# Fitting a nanobody to a helix and a strand edge

This site poses two chemical problems. A helix mixes charged and polar side chains with small hydrophobic patches, so a binder must pack against it without burying polar groups unpaired. Beside it, a strand edge offers backbone hydrogen bonds that demand precise alignment. The target is the ligand-binding domain of an archaeal AsnC/Lrp transcription regulator, and the binder is a 125-residue nanobody.

Target: MPTAYFLLNVAINHEVEVIDKVKQILTQQQSIDFEIQGVYGVYDIIIKITADSDDNIRHLALDKIKSIINIQSAITMMVNDN

Starting nanobody: QVQLVESGGGSVQAGGSLRLSCVASGDVSSIGTVGWFRQAPGKEREGVAALFLYSGSTYYADSVKGRFTVSLDNAKNTVYLQMNSLKPEDTALYYCAAESPYRYSSRNSKGYAYWGQGTQVTVSA

Every structure and outcome here is a computed view of the interface, not a laboratory measurement. Numbering is sequential along each chain, with no antibody scheme. Each step modifies the running best, initially the starting nanobody.

## 1. L53D

Binder L53, in CDR2, only grazes target D20. When L53D is applied, contact with the target should weaken. No reliable pose emerges, possibly because the new carboxylate repels D20. L53 stays.

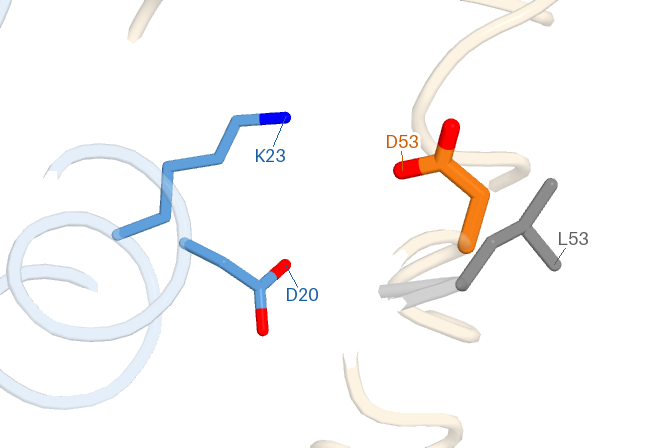
L53D near target D20 and K23, with the old side chain gray, the new one orange and target residues blue. These views use one predicted model apiece and draw its polar contacts as dashes; the discussion ignores those that don't recur across predictions.

## 2. Y104E and R107Y

In CDR3, Y104 rests against target K23, F34 and I36 and pairs backbones with I36, while binder R107 hydrogen-bonds to the target's Q30 backbone. The Y104E/R107Y variant is predicted to bind worse. Its placement is uncertain, and both replacements are dropped. Lost aromatic packing is a plausible cause, but their effects cannot be separated.

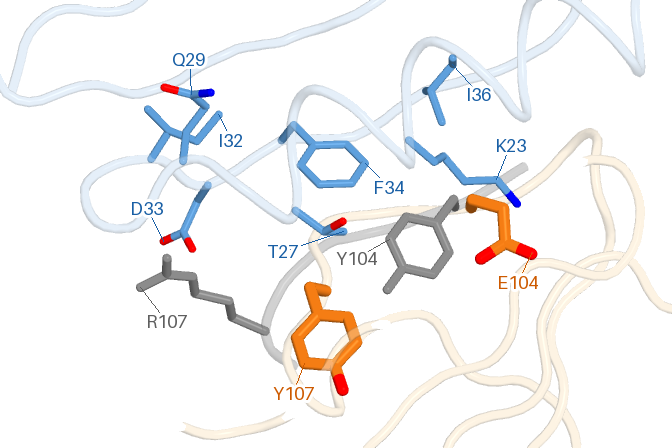
Y104E and R107Y with target K23, D33, F34 and I36.

## 3. S57T

CDR2's S57 touches and hydrogen-bonds to target Q24. S57T leaves predicted affinity about unchanged. Threonine keeps a hydroxyl and both interactions, which may explain the tolerance, although binder D62 loses its bond to target Q30 and binder S106 loses some contact with target F34. S57 stays.

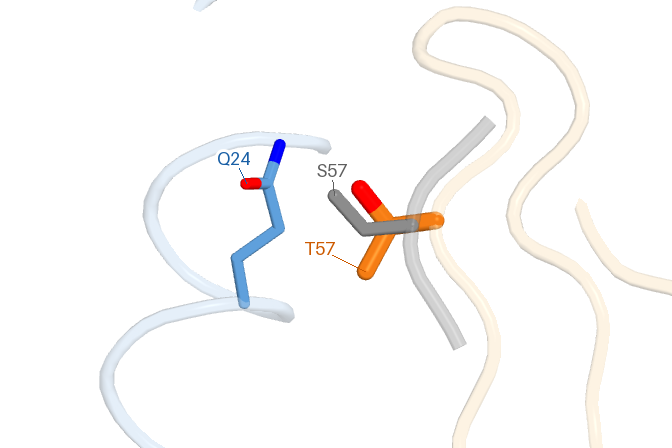
S57T beside target Q24.

## 4. Y102W

CDR3's Y102 lies against target V16 and I19, with a backbone-to-backbone bond to G38. Introduced into this binder, Y102W is a large improvement for predicted binding. Tryptophan keeps the backbone bond and covers target E15 and V16, so its broader ring may suit this end of the helix. Elsewhere, binder S55 gains a backbone bond to target D20, while bonds from S55 to target Q24 and from binder D62 to target Q30 disappear. This becomes the running best.

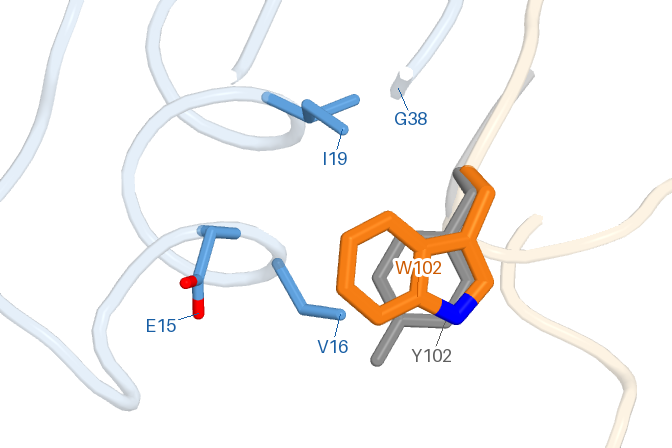
Y102W with target E15, V16, I19 and G38.

## 5. F52Y

CDR2's F52 sits against K23, Q24 and T27 on the target helix. With F52Y applied, contact with the target should weaken sharply. The complex cannot be modelled confidently; perhaps the added hydroxyl finds neither room nor a partner. F52 stays.

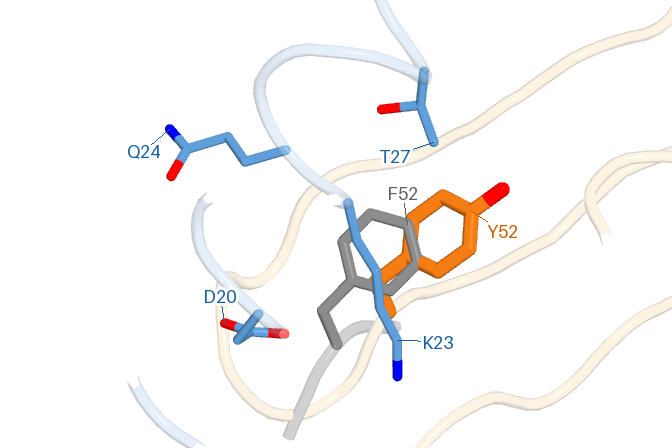
F52Y with target D20, K23, Q24 and T27.

## 6. R103Y

CDR3's R103 leans on Q37 of the target strand. The R103Y variant is predicted to bind far worse. There is no dependable pose to explain why, and R103 is retained.

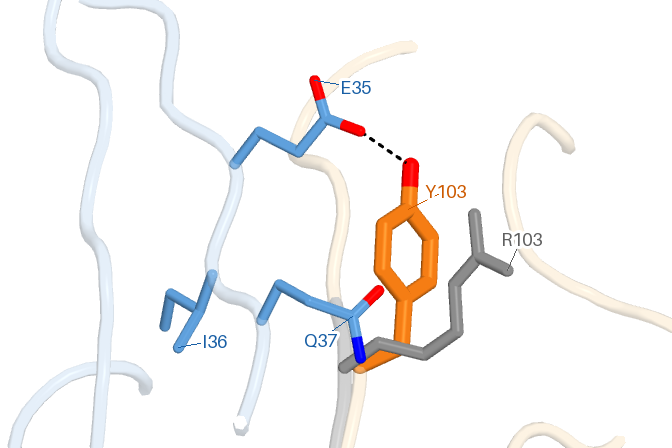
R103Y beside target E35, I36 and Q37.

## 7. Y54F and Y104S

CDR2's Y54 contacts target E17 and D20, bonding to D20 through its backbone. Binder Y104 covers target K23, F34 and I36. Together, Y54F and Y104S greatly lower predicted affinity.

F54 keeps its packing, but it and binder S55 lose their backbone bonds to D20, while binder R107 gains a bond to the target's Q29 backbone. S104 still touches K23 and pairs with I36, but loses F34. Removing the ring between helix and strand may be the main cost, though this step does not isolate it. Neither replacement is kept.

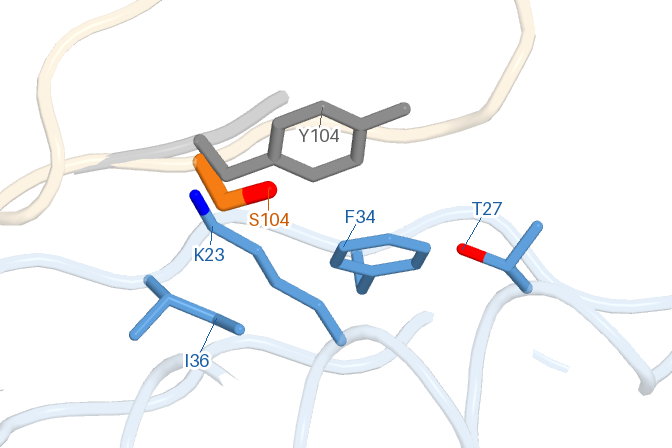
Y104S with target K23, T27, F34 and I36.

## 8. Y59N and W102P

CDR2's Y59 touches target T27, while binder W102 covers target E15 and V16 and bonds to G38. Introduced together, Y59N and W102P are a major setback for predicted binding. No convincing pose results. Proline lacks a backbone NH and could disrupt pairing with G38, although losing either aromatic ring may also matter. Both are discarded.

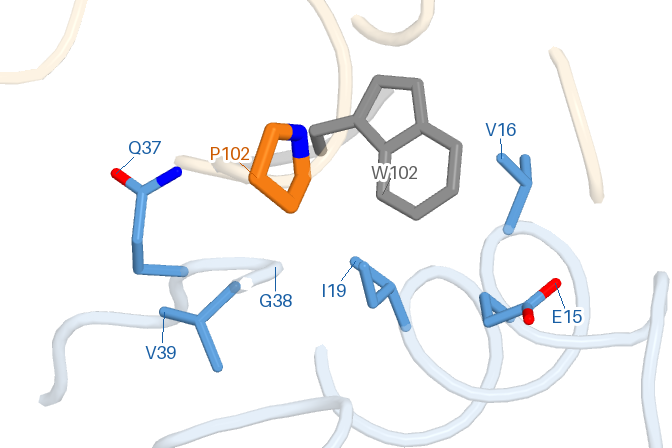
W102P laid onto the earlier design's pose, near target E15, V16 and G38.

## 9. T33Q

CDR1's T33 hydrogen-bonds to target K23. When T33Q is applied, binding is expected to weaken. Glutamine preserves the bond, but binder F52 loses contact with target Q24, suggesting that the longer side chain disturbs nearby packing. T33 stays.

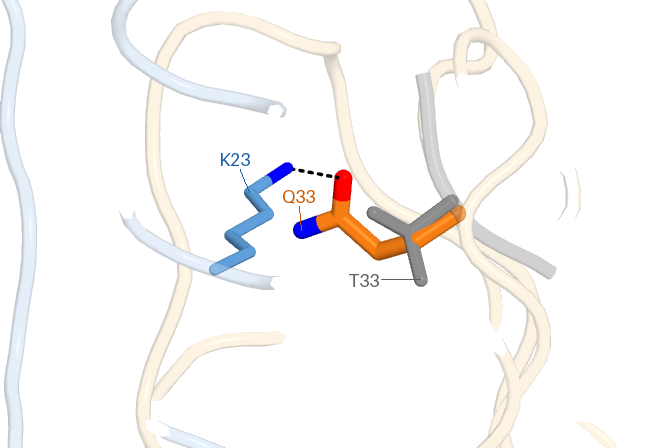
T33Q beside target K23.

## 10. P101R

CDR3's P101 rests on target V16. The P101R variant is predicted to bind much worse. Its pose is unresolved. A flexible, charged arginine may suit valine poorly and remove the restraint that proline gives the loop. P101 stays.

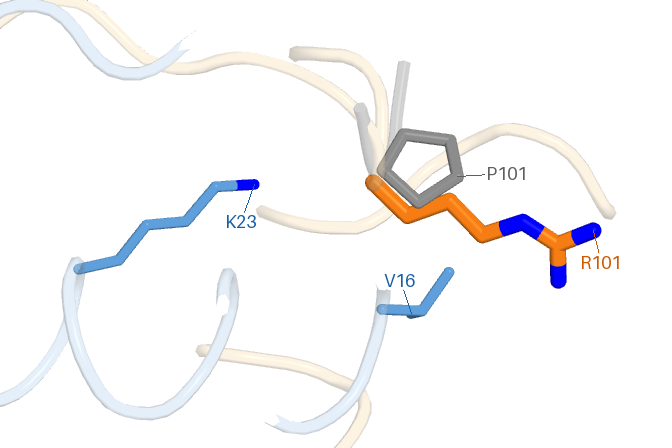
P101R with target V16 and K23.

## 11. Y59I

Binder Y59 lies against T27 of the target helix. Here's what Y59I does: it raises predicted affinity. Isoleucine maintains that contact, and binder S55 regains its hydrogen bond to target Q24. A compact hydrophobic side chain may fit T27 better than a ring does. Y59I joins W102 in the running best.

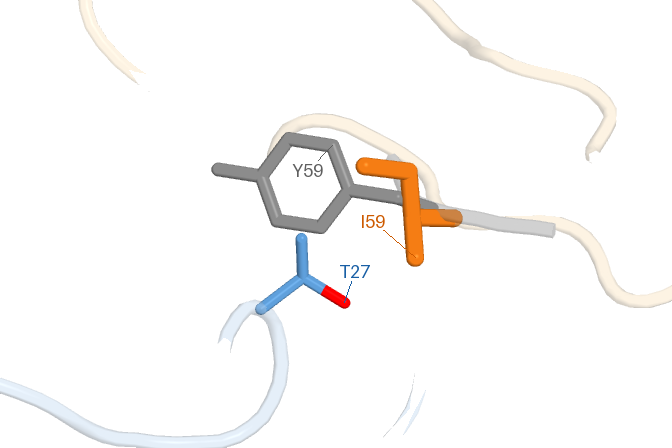
Y59I beside target T27.

## 12. Y54N

Binder Y54 lies along target E17 and D20, with its backbone bonded to D20. Introduced into this binder, Y54N is a large setback for predicted binding. Asparagine touches target V16 and D20 but loses E17 and the backbone bond. Its small amide probably cannot replace the ring's broad surface. Y54 stays.

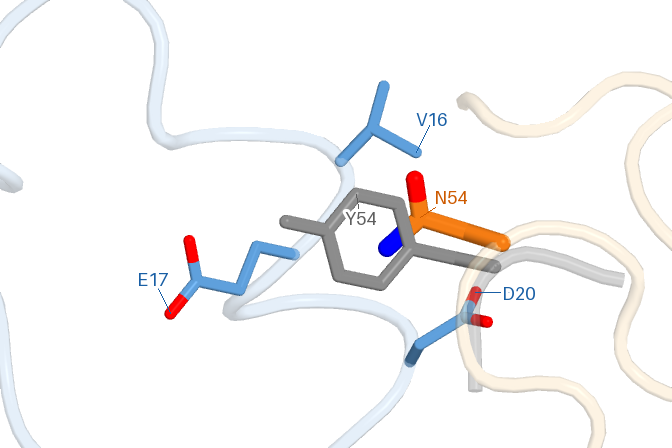
Y54N with target V16, E17 and D20.

## 13. W102Y and R107K

Binder W102 covers target E15 and V16, and binder R107 by now forms a salt bridge with target D33. When W102Y and R107K are applied, contact with the target should strengthen.

The restored tyrosine keeps V16 and the backbone bond to target G38 but gives up E15. Lysine preserves the packing and salt bridge at D33. These contacts do not explain the gain, and neither replacement can be credited alone. Both enter the running best alongside I59.

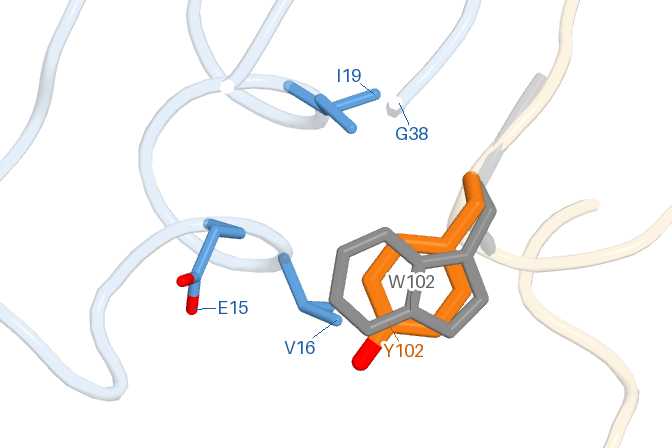
W102Y with target E15, V16, I19 and G38.

## 14. F52P and S105T

Binder F52 covers target K23, Q24 and T27, while CDR3's S105 just brushes target F34 and E35. The F52P/S105T variant is predicted to bind far worse. It cannot be placed reliably. Proline removes the aromatic surface and may distort CDR2, but S105T could contribute too. Neither is kept.

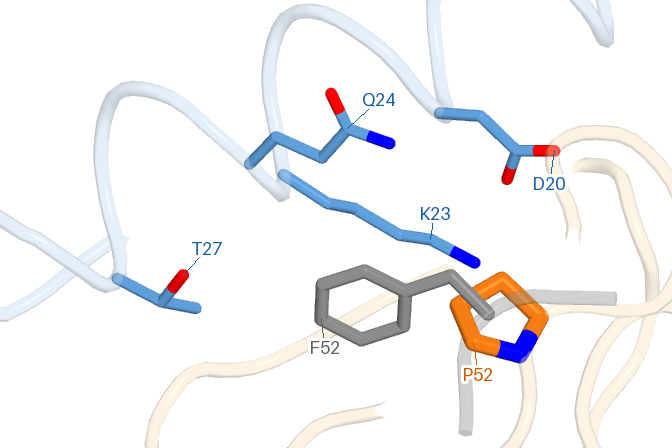
F52P with target D20, K23, Q24 and T27.

## 15. F52Y

With I59, Y102 and K107 in the binder, F52 still meets target K23, Q24 and T27. Here, F52Y greatly lowers predicted affinity. Again no trustworthy pose appears, suggesting that the hydroxyl is poorly accommodated in either background. F52 stays.

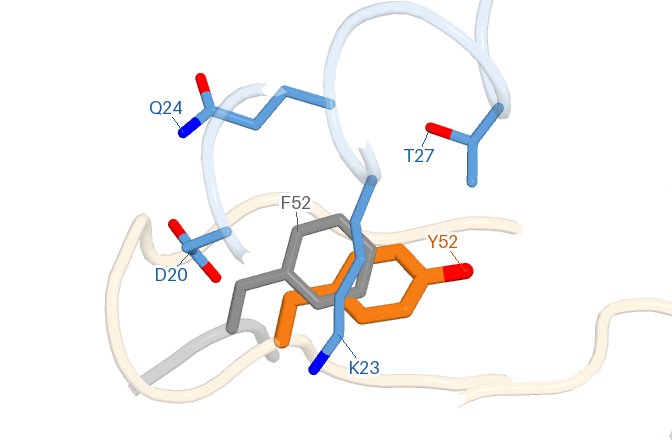
F52Y near target D20, K23, Q24 and T27.

## 16. G32F

CDR1's G32 makes only glancing contact with target K23. Introduced into this binder, G32F is a severe setback for predicted binding. The pose is uncertain; a bulky ring may crowd the helix or prevent a loop shape that glycine allows. G32 stays.

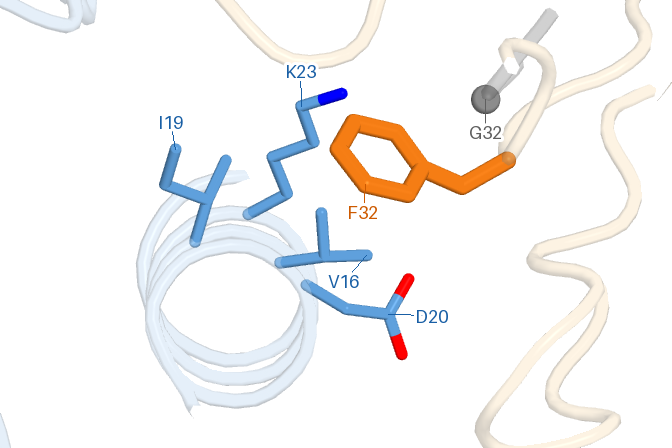
G32F with target V16, I19, D20 and K23.

## 17. R103Y

Binder R103 still rests on target Q37. When R103Y is applied to this running best, binding should persist about unchanged. Tyrosine contacts and hydrogen-bonds to target E35. Binder Y102 gains a backbone bond to target Q37 and packing against G38, while binder Y54 loses target V16.

The contrast with step 6 may reflect having tyrosine next door in place of tryptophan, although binder positions 59 and 107 also differ. R103 stays.

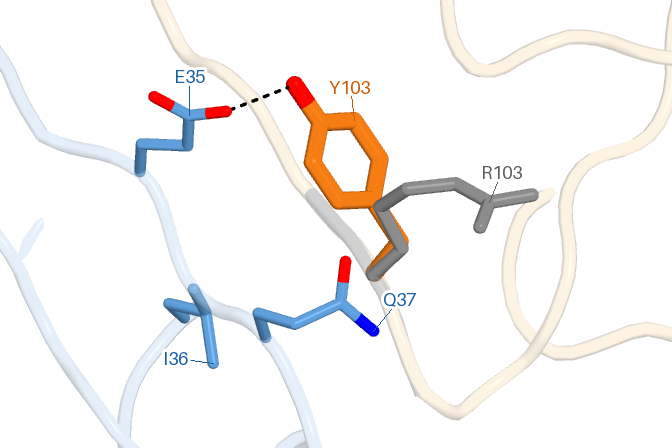
R103Y with target E35, I36 and Q37.

## 18. Y54F

Binder Y54 spans target V16, E17 and D20 and bonds to D20 through its backbone. The Y54F variant is predicted to bind about as well. Phenylalanine preserves all these contacts, so the hydroxyl seems dispensable. This points toward Y104S as the problem in step 7, albeit in a different background. Y54 stays.

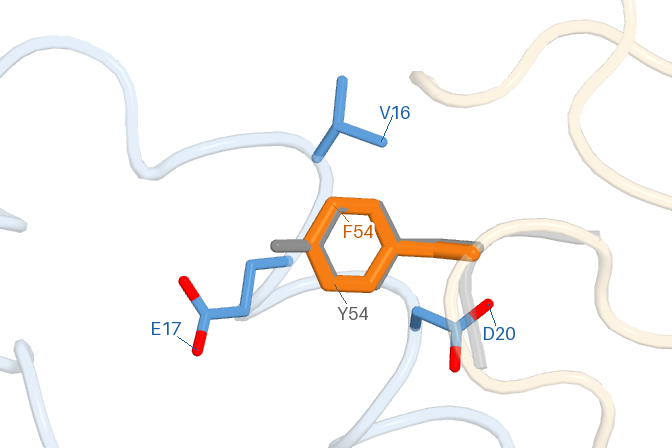
Y54F with target V16, E17 and D20.

## The final design and what the target wants

The overall best is the design from step 13, predicted to bind far better than the start. It differs only by Y59I and R107K, since position 102 returns to tyrosine.

Final nanobody: QVQLVESGGGSVQAGGSLRLSCVASGDVSSIGTVGWFRQAPGKEREGVAALFLYSGSTIYADSVKGRFTVSLDNAKNTVYLQMNSLKPEDTALYYCAAESPYRYSSKNSKGYAYWGQGTQVTVSA

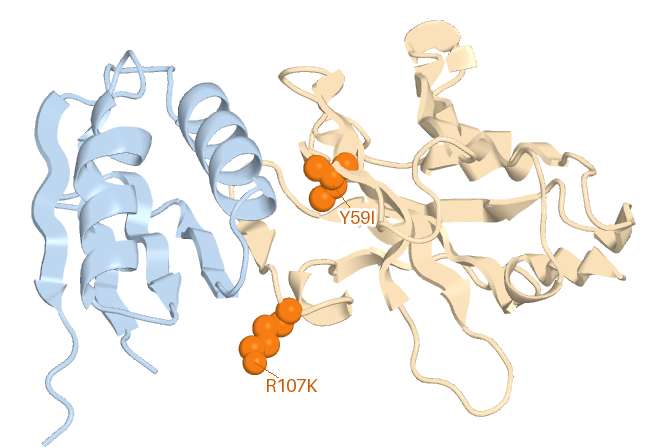
The final complex, with the target pale blue, the binder pale orange and side chains that differ from the start as orange spheres.

The final interface is modelled with confidence. Along the helix, the predictions favor phenylalanine at binder position 52 against target K23, Q24 and T27, tyrosine or phenylalanine at binder 54, and isoleucine over tyrosine at binder 59. The binder's small polar T33, S55 and S57 supply hydrogen bonds to target K23, D20 and Q24.

Along the strand, they favor a CDR3 whose backbone at 102, 104 and 106 pairs with target G38, I36 and F34. That loop carries proline at 101, tyrosine or tryptophan at 102 depending on context, tyrosine at 104 to bridge helix and strand, and a positive charge at 107 facing target D33.

In the binder, the predictions disfavor a hydroxyl on the ring at 52, aspartate at 53, asparagine at 54, larger side chains at 32 and 33, and arginine at 101. Proline at 52 or 102 and loss of the ring at 104 also look risky, though that evidence comes only from paired replacements. Arginine is the safer choice at 103, where tyrosine is tolerated in only one of the two backgrounds tried.